Side-chain swaps in an antibody against a PTS EIIB domain

A tyrosine near the start of the target chain lends its aromatic ring to a site built from loops, strands and helices. The target is a PTS EIIB type-1 domain-containing protein from Bacillota, and the binder is an antibody Fv. All structures and outcomes here are computed, and none comes from an assay.

Target sequence: MAYKELARKIVENVGGKENVRSVVHCITRLRFKLKDEGKANTEVLKNMDGVVTVMKSGGQYQVVIGNHVPDVFEAVVKEGGFETSTSQSPEDDSNDSDQSLLSRAIDTI

Starting design: VH: QVQLVQSGAEVKKPGASVKVSCKAFGYTFDYALIHWVRQAPGQGLEWVGWIFPLNGTAKYAQKFQGRVTMTRDTSISTAYMELSRLRSDDTAVYYCARQELNPTEGGKEVWGQGTMVTVSS VL: DIQMTQSPSSVSASVGDRVTIACRASQDISKYLNWYQQRPGKAPQLLIYAASNLESGVPSRFSGSGSGTDFTLTINSLQPEDFATYYCQQELLGLLTFGGGTKLEIK

Co-folded model of the target and the binder:
Amino acid sequence: MAYKELARKIVENVGGKENVRSVVHCITRLRFKLKDEGKANTEVLKNMDGVVTVMKSGGQYQVVIGNHVPDVFEAVVKEGGFETSTSQSPEDDSNDSDQSLLSRAIDTI
Amino acid sequence: QVQLVQSGAEVKKPGASVKVSCKAFGYTFDYALIHWVRQAPGQGLEWVGWIFPLNGTAKYAQKFQGRVTMTRDTSISTAYMELSRLRSDDTAVYYCARQELNPTEGGKEVWGQGTMVTVSS
Amino acid sequence: DIQMTQSPSSVSASVGDRVTIACRASQDISKYLNWYQQRPGKAPQLLIYAASNLESGVPSRFSGSGSGTDFTLTINSLQPEDFATYYCQQELLGLLTFGGGTKLEIK
């Protein structure tokens, strides 16, 4: 609830919910797989209150939030209507499950 | 042991600029925020902004927007705060502070010793 | 901007006393409130984060409570080293605001 407006702006600026293949989080970051990274407004995201920076690594579009990322993630999932289950849509049938878990483990920093 | 060591005291005239340094020891400099906080004599704490050293992204308090620039040199693990067009009410102790972004590491928030900046004609 | 109002601005107390310091935010900041201690001539030190969590190494006589707009720091059984100035600080959206401070003095 505290981060509803931030979540809405994040979803909009990663290219809208239709541009999101998946989203997970680690301790400090939202980790998006986007259909088209060219639709993301990286400079807008970097300048948002509540966003530390944006990083692109490992095929992921990472929005660095900091310690409040669990609350922001919850709001992002609600705002975009994203499922935590892997109940498939055509956009989600590749590369989706084990990378998100691994990214959480590696990026505990 | 995590430590932040700041540059020495400065005396400046109104209209000048000052650049304070903050050298980090004992942790990975790139991945923790560095905040700058000031305290005028006998007064409370005032946040100036933060920098993320990995890529230099910074955010400033609105009061300082346009007068403050935060930078860093990751090769020597040092953050900088430059404040321009100084006024007498910028006289303060300027602190840097490290904010660990990874709560599972249990990183303790660490402050530098402070740098006194005196602005007088 | 989110304003933080601390009360009282100062308090006199004796060793062994219990002291309560209040902090009010101008808008809902959820649990995103920290408490700092500053001894004379020293940098501030974080005591409590996210309203109620003690920072590593902080004695259990310190406790924090509250959410939303109203927050409290409580110090049970004051010790000589507790005479200092205390600040609340909000961090919603990564934008920090400190309260005006509460000076705790020996009676």
């Amino acid at each position: 609830m505290a981060y509803k407006e931030l979540a809405r702006k994040i979803v909009e600026n990663v290219g809208g919910k239709e541009n999101v293949r998946s989203v997970v989080h680690c301790i400090t970051r939202l980790r998006f797989k986007l259909k088209d990274e060219g639709k993301a407004n990286t400079e807008v995201l970097k300048n948002m209150d509540g966003v530390v920076t944006v990083m692109k690594s490992g095929g992921q579009y990472q929005v660095v939030i900091g310690n409040h990322v669990p609350d922001v993630f919850e709001a992002v999932v609600k705002e975009g209507g994203f499922e935590t289950s892997t109940s498939q849509s055509p956009e989600d049938d590749s590369n989706d499950s084990d990378q998100s878990l691994l990214s959480r483990a590696i990026d505990t920093i | 042991q995590v430590q932040l060591v700041q540059s020495g005291a400065e005396v400046k005239k109104p209209g000048a600029s000052v650049k304070v340094s903050c050298k980090a020891f004992g942790y990975t400099f790139d991945y923790a925020l560095i905040h700058w906080v000031r305290q005028a004599p006998g007064q409370g704490l005032e946040w100036v902004g933060w920098i993320f050293p990995l890529n230099g992204t910074a955010k400033y308090a609105q009061k300082f927007q346009g007068r403050v620039t935060m930078t860093r040199d990751t090769s020597i693990s040092t953050a900088y705060m430059e404040l321009s067009r100084l006024r007498s009410d910028d006289t303060a102790v300027y602190y840097c502070a490290r904010q660990e972004l990874n709560p599972t590491e249990g990183g303790k928030e660490v402050w530098g010793q402070g740098t006194m900046v005196t602005v007088s004609s | 901007d989110i304003q933080m109002t601390q009360s009282p601005s100062s308090v006199s107390a004796s060793v062994g006393d219990r002291v309560t310091i209040a902090c009010r935010a101008s808008q809902d900041i959820s649990k995103y409130l920290n408490w700092y201690q500053q001894r004379p001539g020293k940098a501030p030190q974080l005591l409590i984060y996210a309203a109620s969590n003690l920072e590593s190494g902080v004695p259990s006589r310190f406790s924090g409570s509250g959410s939303g707009t109203d927050f409290t720091l409580t110090i049970n059984s004051l010790q000589p080293e507790d005479f200092a100035t205390y600040y609340c600080q909000q961090e919603l959206l990564g934008l920090l605001t400190f309260g005006g401070g509460t000076k705790l003095e020996i009676k």

HC and LC mark the binder's heavy and light chains, each numbered sequentially rather than by an antibody scheme. Residues without a chain label belong to the target. Initially, the second HC binding loop lies against Val52, Thr53 and Met55, while the LC covers Tyr3, Asp49 and His68. Each step alters the current lead, the best design so far.

Does HC L54Y/N55R damage binding to the target?

Prediction: It does; binding suffers, and the pair is dropped. HC Tyr54 rests on Met55 as the leucine does, but HC Arg55 only presses against Thr53, where the asparagine forms a hydrogen bond. That lost bond is a plausible cause, though the swaps are not separated.

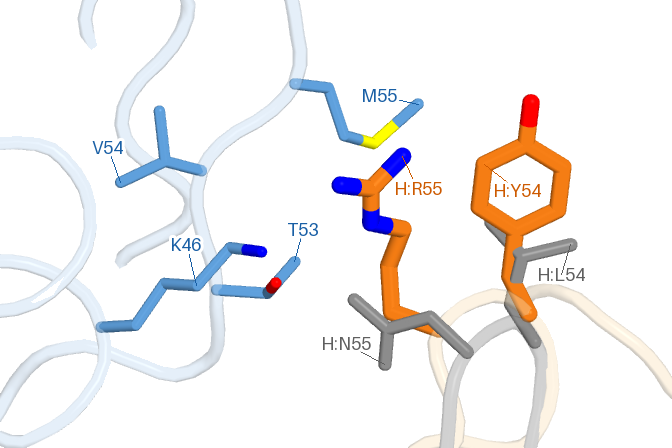
HC L54Y/N55R near Thr53 and Met55, with old side chains gray, new ones orange and target residues blue. In every panel, a dashed line is a polar contact in that particular model; the text follows the consensus of the predictions, so the two can differ.

Does HC L101H outperform the current lead?

Prediction: No, they perform alike, so leucine stays. In the third HC loop, it grazes Thr28, Gly66 and Asn67, whereas histidine grazes only Asn67. The pose shifts, with LC Tyr32 gaining packing against Asp71 and HC Lys59 losing its hydrogen bond to the Met48 backbone.

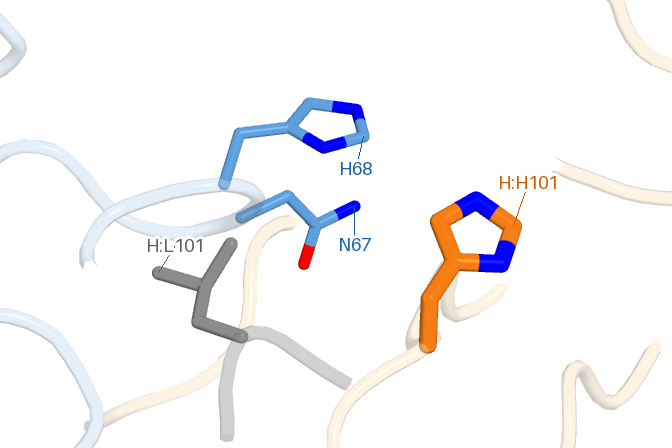
HC L101H near Asn67 and His68, with the old binder laid onto the new pose.

How does binding shift, if at all, with HC L54W?

Prediction: It doesn't shift, and the swap is set aside. Leucine and tryptophan both lie against Met55, suggesting that extra bulk adds little here.

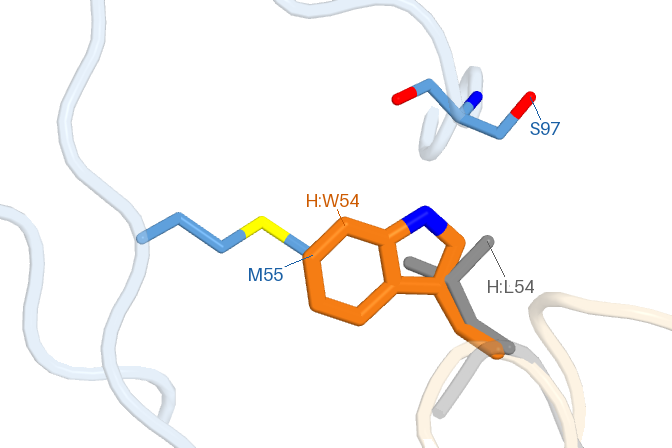
HC L54W near Met55 and Ser97, with the old binder overlaid on the new pose.

What happens to binding with HC P103R?

Prediction: It improves, giving a new lead. Proline sits against Ile27, while arginine lies along Asn67 and hydrogen-bonds to it through its own backbone. HC Leu101 gains a backbone-to-backbone bond with Asn67, though LC Glu91 leaves His68. Replacing proline frees a backbone NH and relaxes the third loop, which may matter more than the added charge.

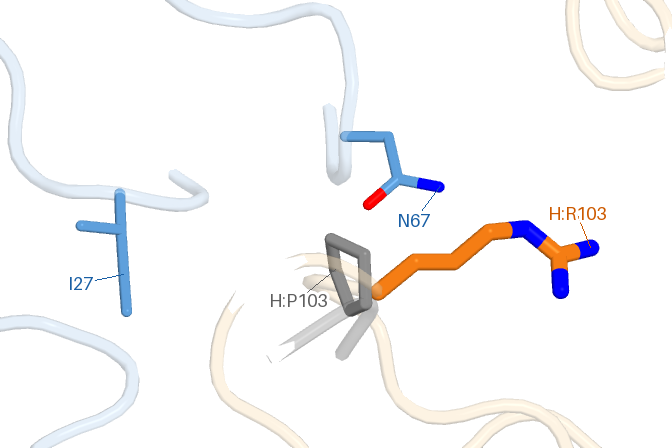
HC P103R beside Ile27 and Asn67.

Does HC Y31F cost anything in binding?

Prediction: No cost; binding holds, and tyrosine is retained. Neither ring in this first-loop position touches the target steadily at this stage, which probably makes the hydroxyl dispensable.

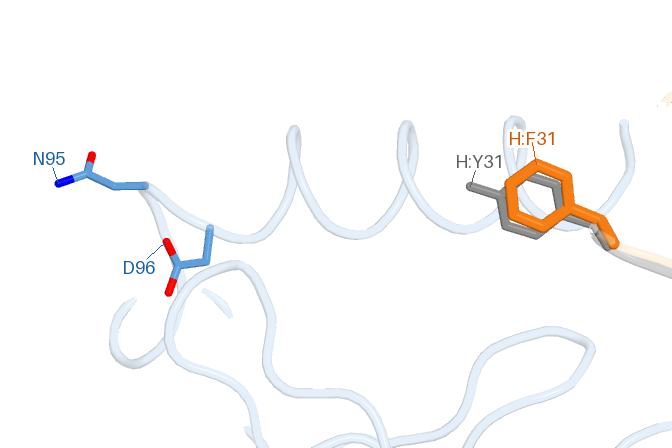
HC Y31F with Asn95 and Asp96.

Does HC W50Y harm binding?

Prediction: It doesn't; binding improves, and the swap is carried forward. Tryptophan in the second loop presses on Val52, whereas the smaller tyrosine only brushes Val51 and Val52. HC Leu101 also loses its packing against Val52, so the contacts do not explain the gain.

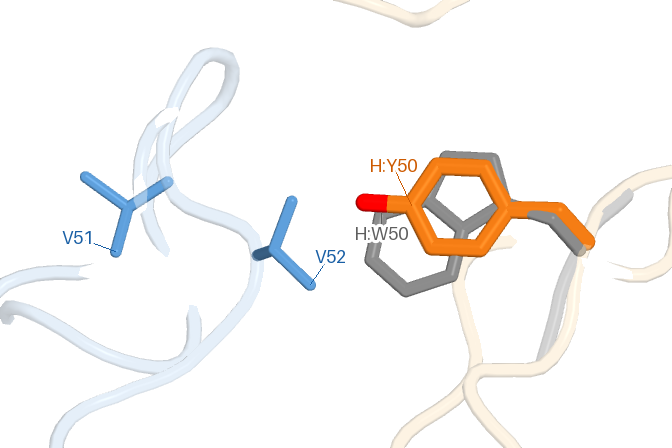
HC W50Y beside Val51 and Val52.

Does HC N55D bind better than the current lead?

Prediction: Yes, it outperforms the lead and replaces it. Both side chains hydrogen-bond to Thr53. Aspartate has nearly the same shape, and its charged carboxylate may be a stronger acceptor.

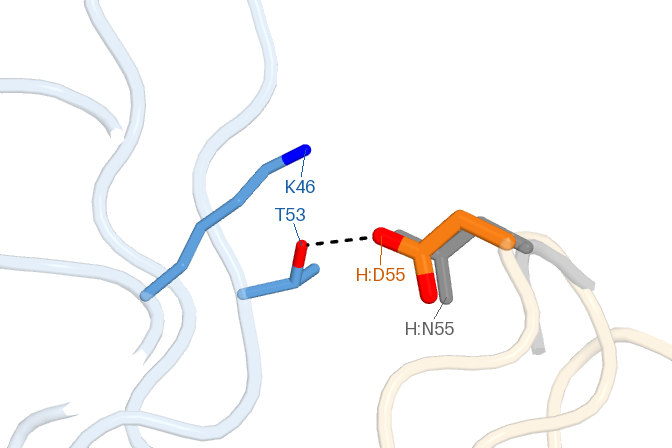
HC N55D near Lys46 and Thr53.

Which way, if any, does HC N102L move binding?

Prediction: It shifts downward, so asparagine stays. This third-loop asparagine touches Ile27 and hydrogen-bonds to its backbone. Leucine contacts Ile27 and Asn67 without that bond, and a wholly nonpolar side chain may sit poorly among these polar groups.

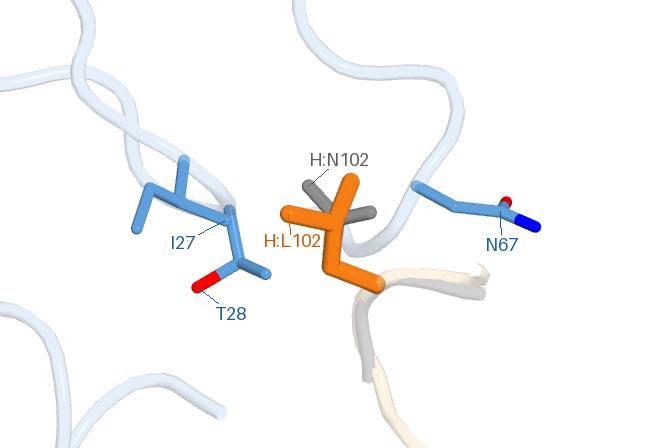
HC N102L with Ile27, Thr28 and Asn67.

What happens if we go with HC N102K?

Prediction: Binding is roughly unchanged, and the lead stands. Lysine keeps the Ile27 contact but also gives up the hydrogen bond. Losing that bond therefore seems insufficient to explain the leucine result.

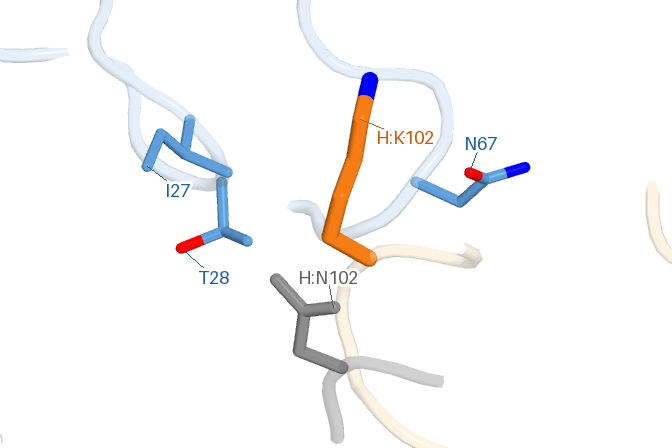
HC N102K with Ile27, Thr28 and Asn67.

Is there a binding cost to HC K59N?

Prediction: Yes, a large one, and the swap is rejected. HC Lys59, which starts the series salt-bridged to Asp49, by now lies against Asn47 and hydrogen-bonds to the backbones of Lys46 and Val51. Asparagine merely skims Met48 and Asp49, probably too short to reach the carbonyls that suit lysine's charged tip.

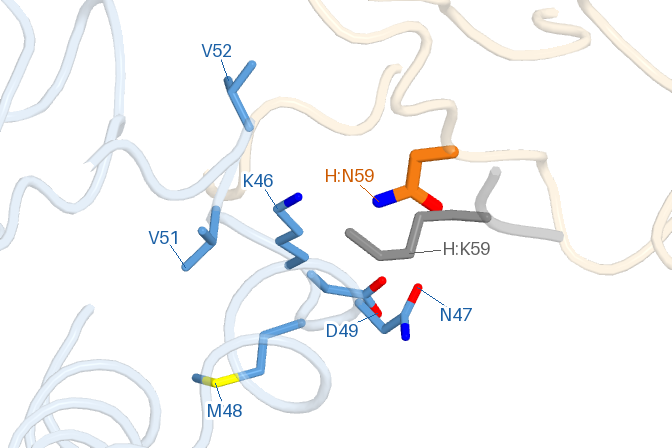
HC K59N with Lys46, Asn47, Met48, Asp49 and Val51.

Does HC D55L damage binding?

Prediction: It does; binding suffers, so aspartate remains. Leucine touches Thr53 but cannot hydrogen-bond through its side chain. Elsewhere, HC Tyr31 gains a bond to Thr28, HC Leu101 loses its Thr28 packing, and HC Asn102 loses its Ile27 bond. Like the earlier arginine variant, this suggests that Thr53 favors a hydrogen-bond partner over simple contact.

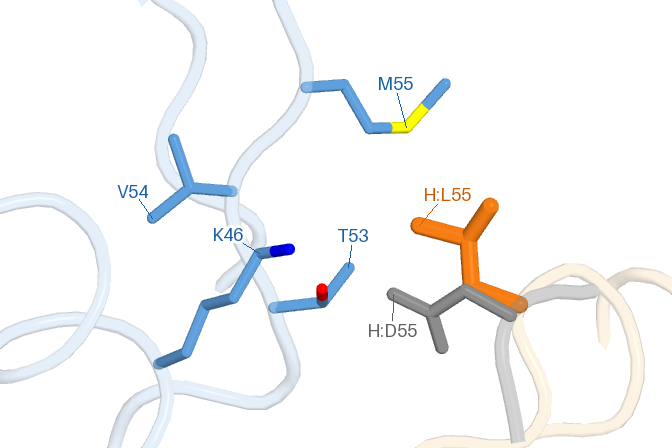
HC D55L near Lys46, Thr53 and Met55.

Does HC N102T/LC E55Q outperform the current lead?

Prediction: No, they perform alike, and neither swap is kept. Threonine, like lysine, stays against Ile27 without the backbone bond, consistent with a tolerance for polar residues here. LC position 55, in the second loop, makes no lasting contact in either form.

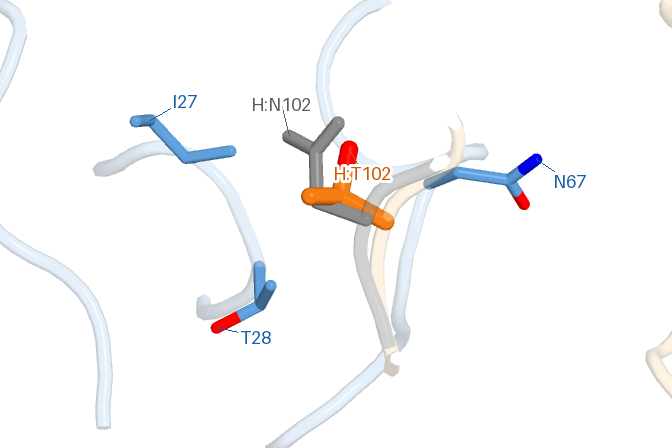
HC N102T with Ile27, Thr28 and Asn67.

How does binding respond to HC F29S/T57V?

Prediction: It shifts upward, and both swaps join the lead. HC position 29 has no steady target contact before or after, and HC position 57 only grazes Lys46, Val52 and Thr53 either way. However, HC Tyr31 now rests on Thr28 and hydrogen-bonds to Thr28 and Arg29. HC Leu101 loses its Thr28 packing and Asn67 bond, and HC Asn102 its Ile27 bond. Removing the bulky phenylalanine might let the first loop resettle, but neither swap can be credited alone.

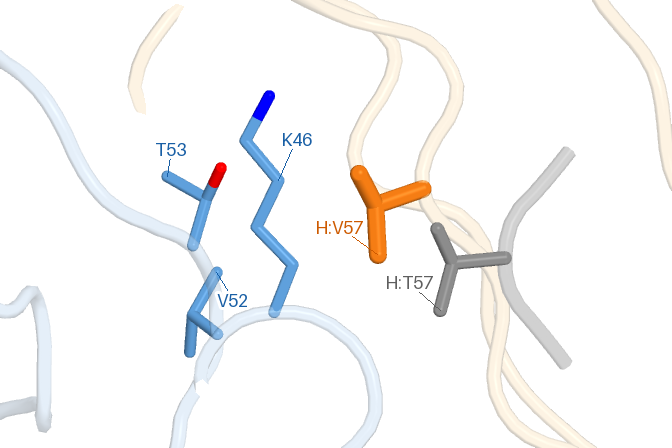
HC T57V near Lys46, Val52 and Thr53.

What does HC L101V do to binding?

Prediction: Very little, so leucine stays. In this lead it lies against Val52, while the shorter valine meets Thr28. HC Asn102 moves its contact from Ile27 to Thr28, and HC Val57 settles against Lys46. The exchanges appear to balance.

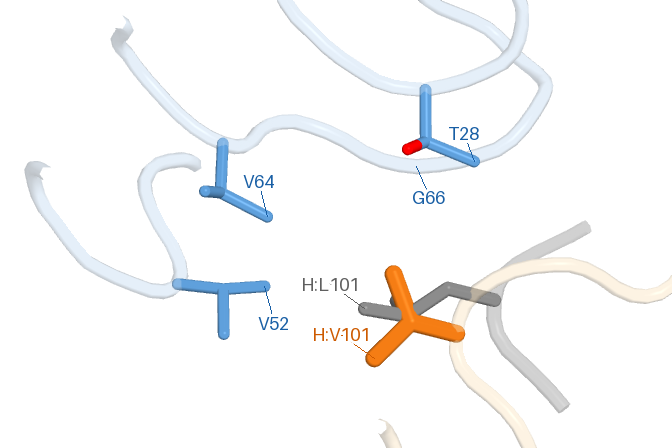
HC L101V among Thr28, Val52, Val64 and Gly66.

Does LC L92G cost us any binding?

Prediction: Yes, binding weakens, and the swap is discarded. Leucine in the third LC loop leans on Tyr3 and bonds to it through its own backbone. Glycine keeps that bond and adds one to His68, but loses the packing. LC Leu93 also leaves Gly50, while HC Lys59 gains a bond to the Val52 backbone. The added hydrogen bonds apparently cannot replace the nonpolar contact.

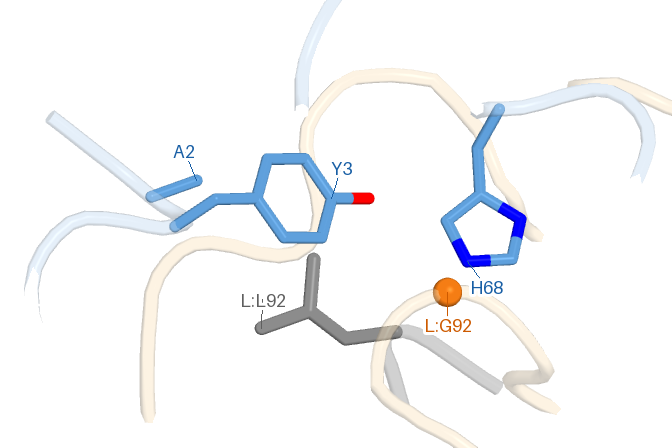
LC L92G beside Ala2, Tyr3 and His68.

The best design overall carries HC F29S/W50Y/N55D/T57V/P103R. It is predicted to bind far better than the start, and its interface is modelled with confidence.

Final design: VH: QVQLVQSGAEVKKPGASVKVSCKAFGYTSDYALIHWVRQAPGQGLEWVGYIFPLDGVAKYAQKFQGRVTMTRDTSISTAYMELSRLRSDDTAVYYCARQELNRTEGGKEVWGQGTMVTVSS VL: DIQMTQSPSSVSASVGDRVTIACRASQDISKYLNWYQQRPGKAPQLLIYAASNLESGVPSRFSGSGSGTDFTLTINSLQPEDFATYYCQQELLGLLTFGGGTKLEIK

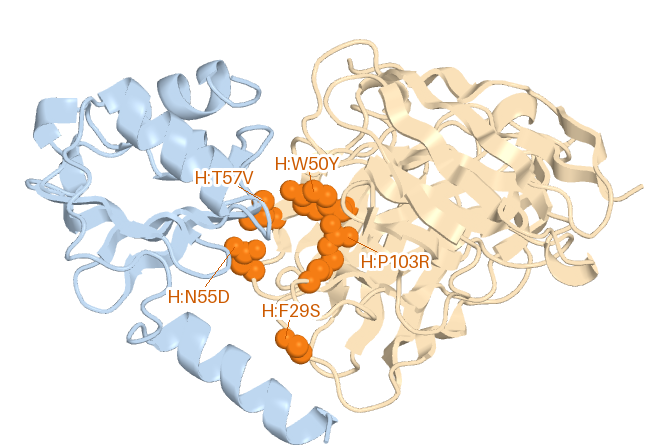
The final complex, with the target pale blue, the binder pale orange and side chains that differ from the start as orange spheres.

Against this target, the predictions favor a long, positive donor at HC 59 to reach the Lys46 and Val51 backbones, and a short acceptor, preferably aspartate, at HC 55 for Thr53. They prefer arginine to proline at HC 103, beside Asn67, and tyrosine to tryptophan at HC 50. HC Ser29 and HC Val57 are favored as a pair, with HC Tyr31 then engaging Thr28 and Arg29.

Nonpolar contact completes the modelled interface. HC Phe52 covers Val52, Thr53 and Met55, while LC Tyr32, LC Leu92 and LC Leu93 gather around Tyr3, though of these only LC Leu92 is varied. HC positions 54 and 101 appear more forgiving. The predictions argue against leucine at HC 55 or HC 102, glycine at LC 92 and, above all, shortening HC Lys59 to asparagine.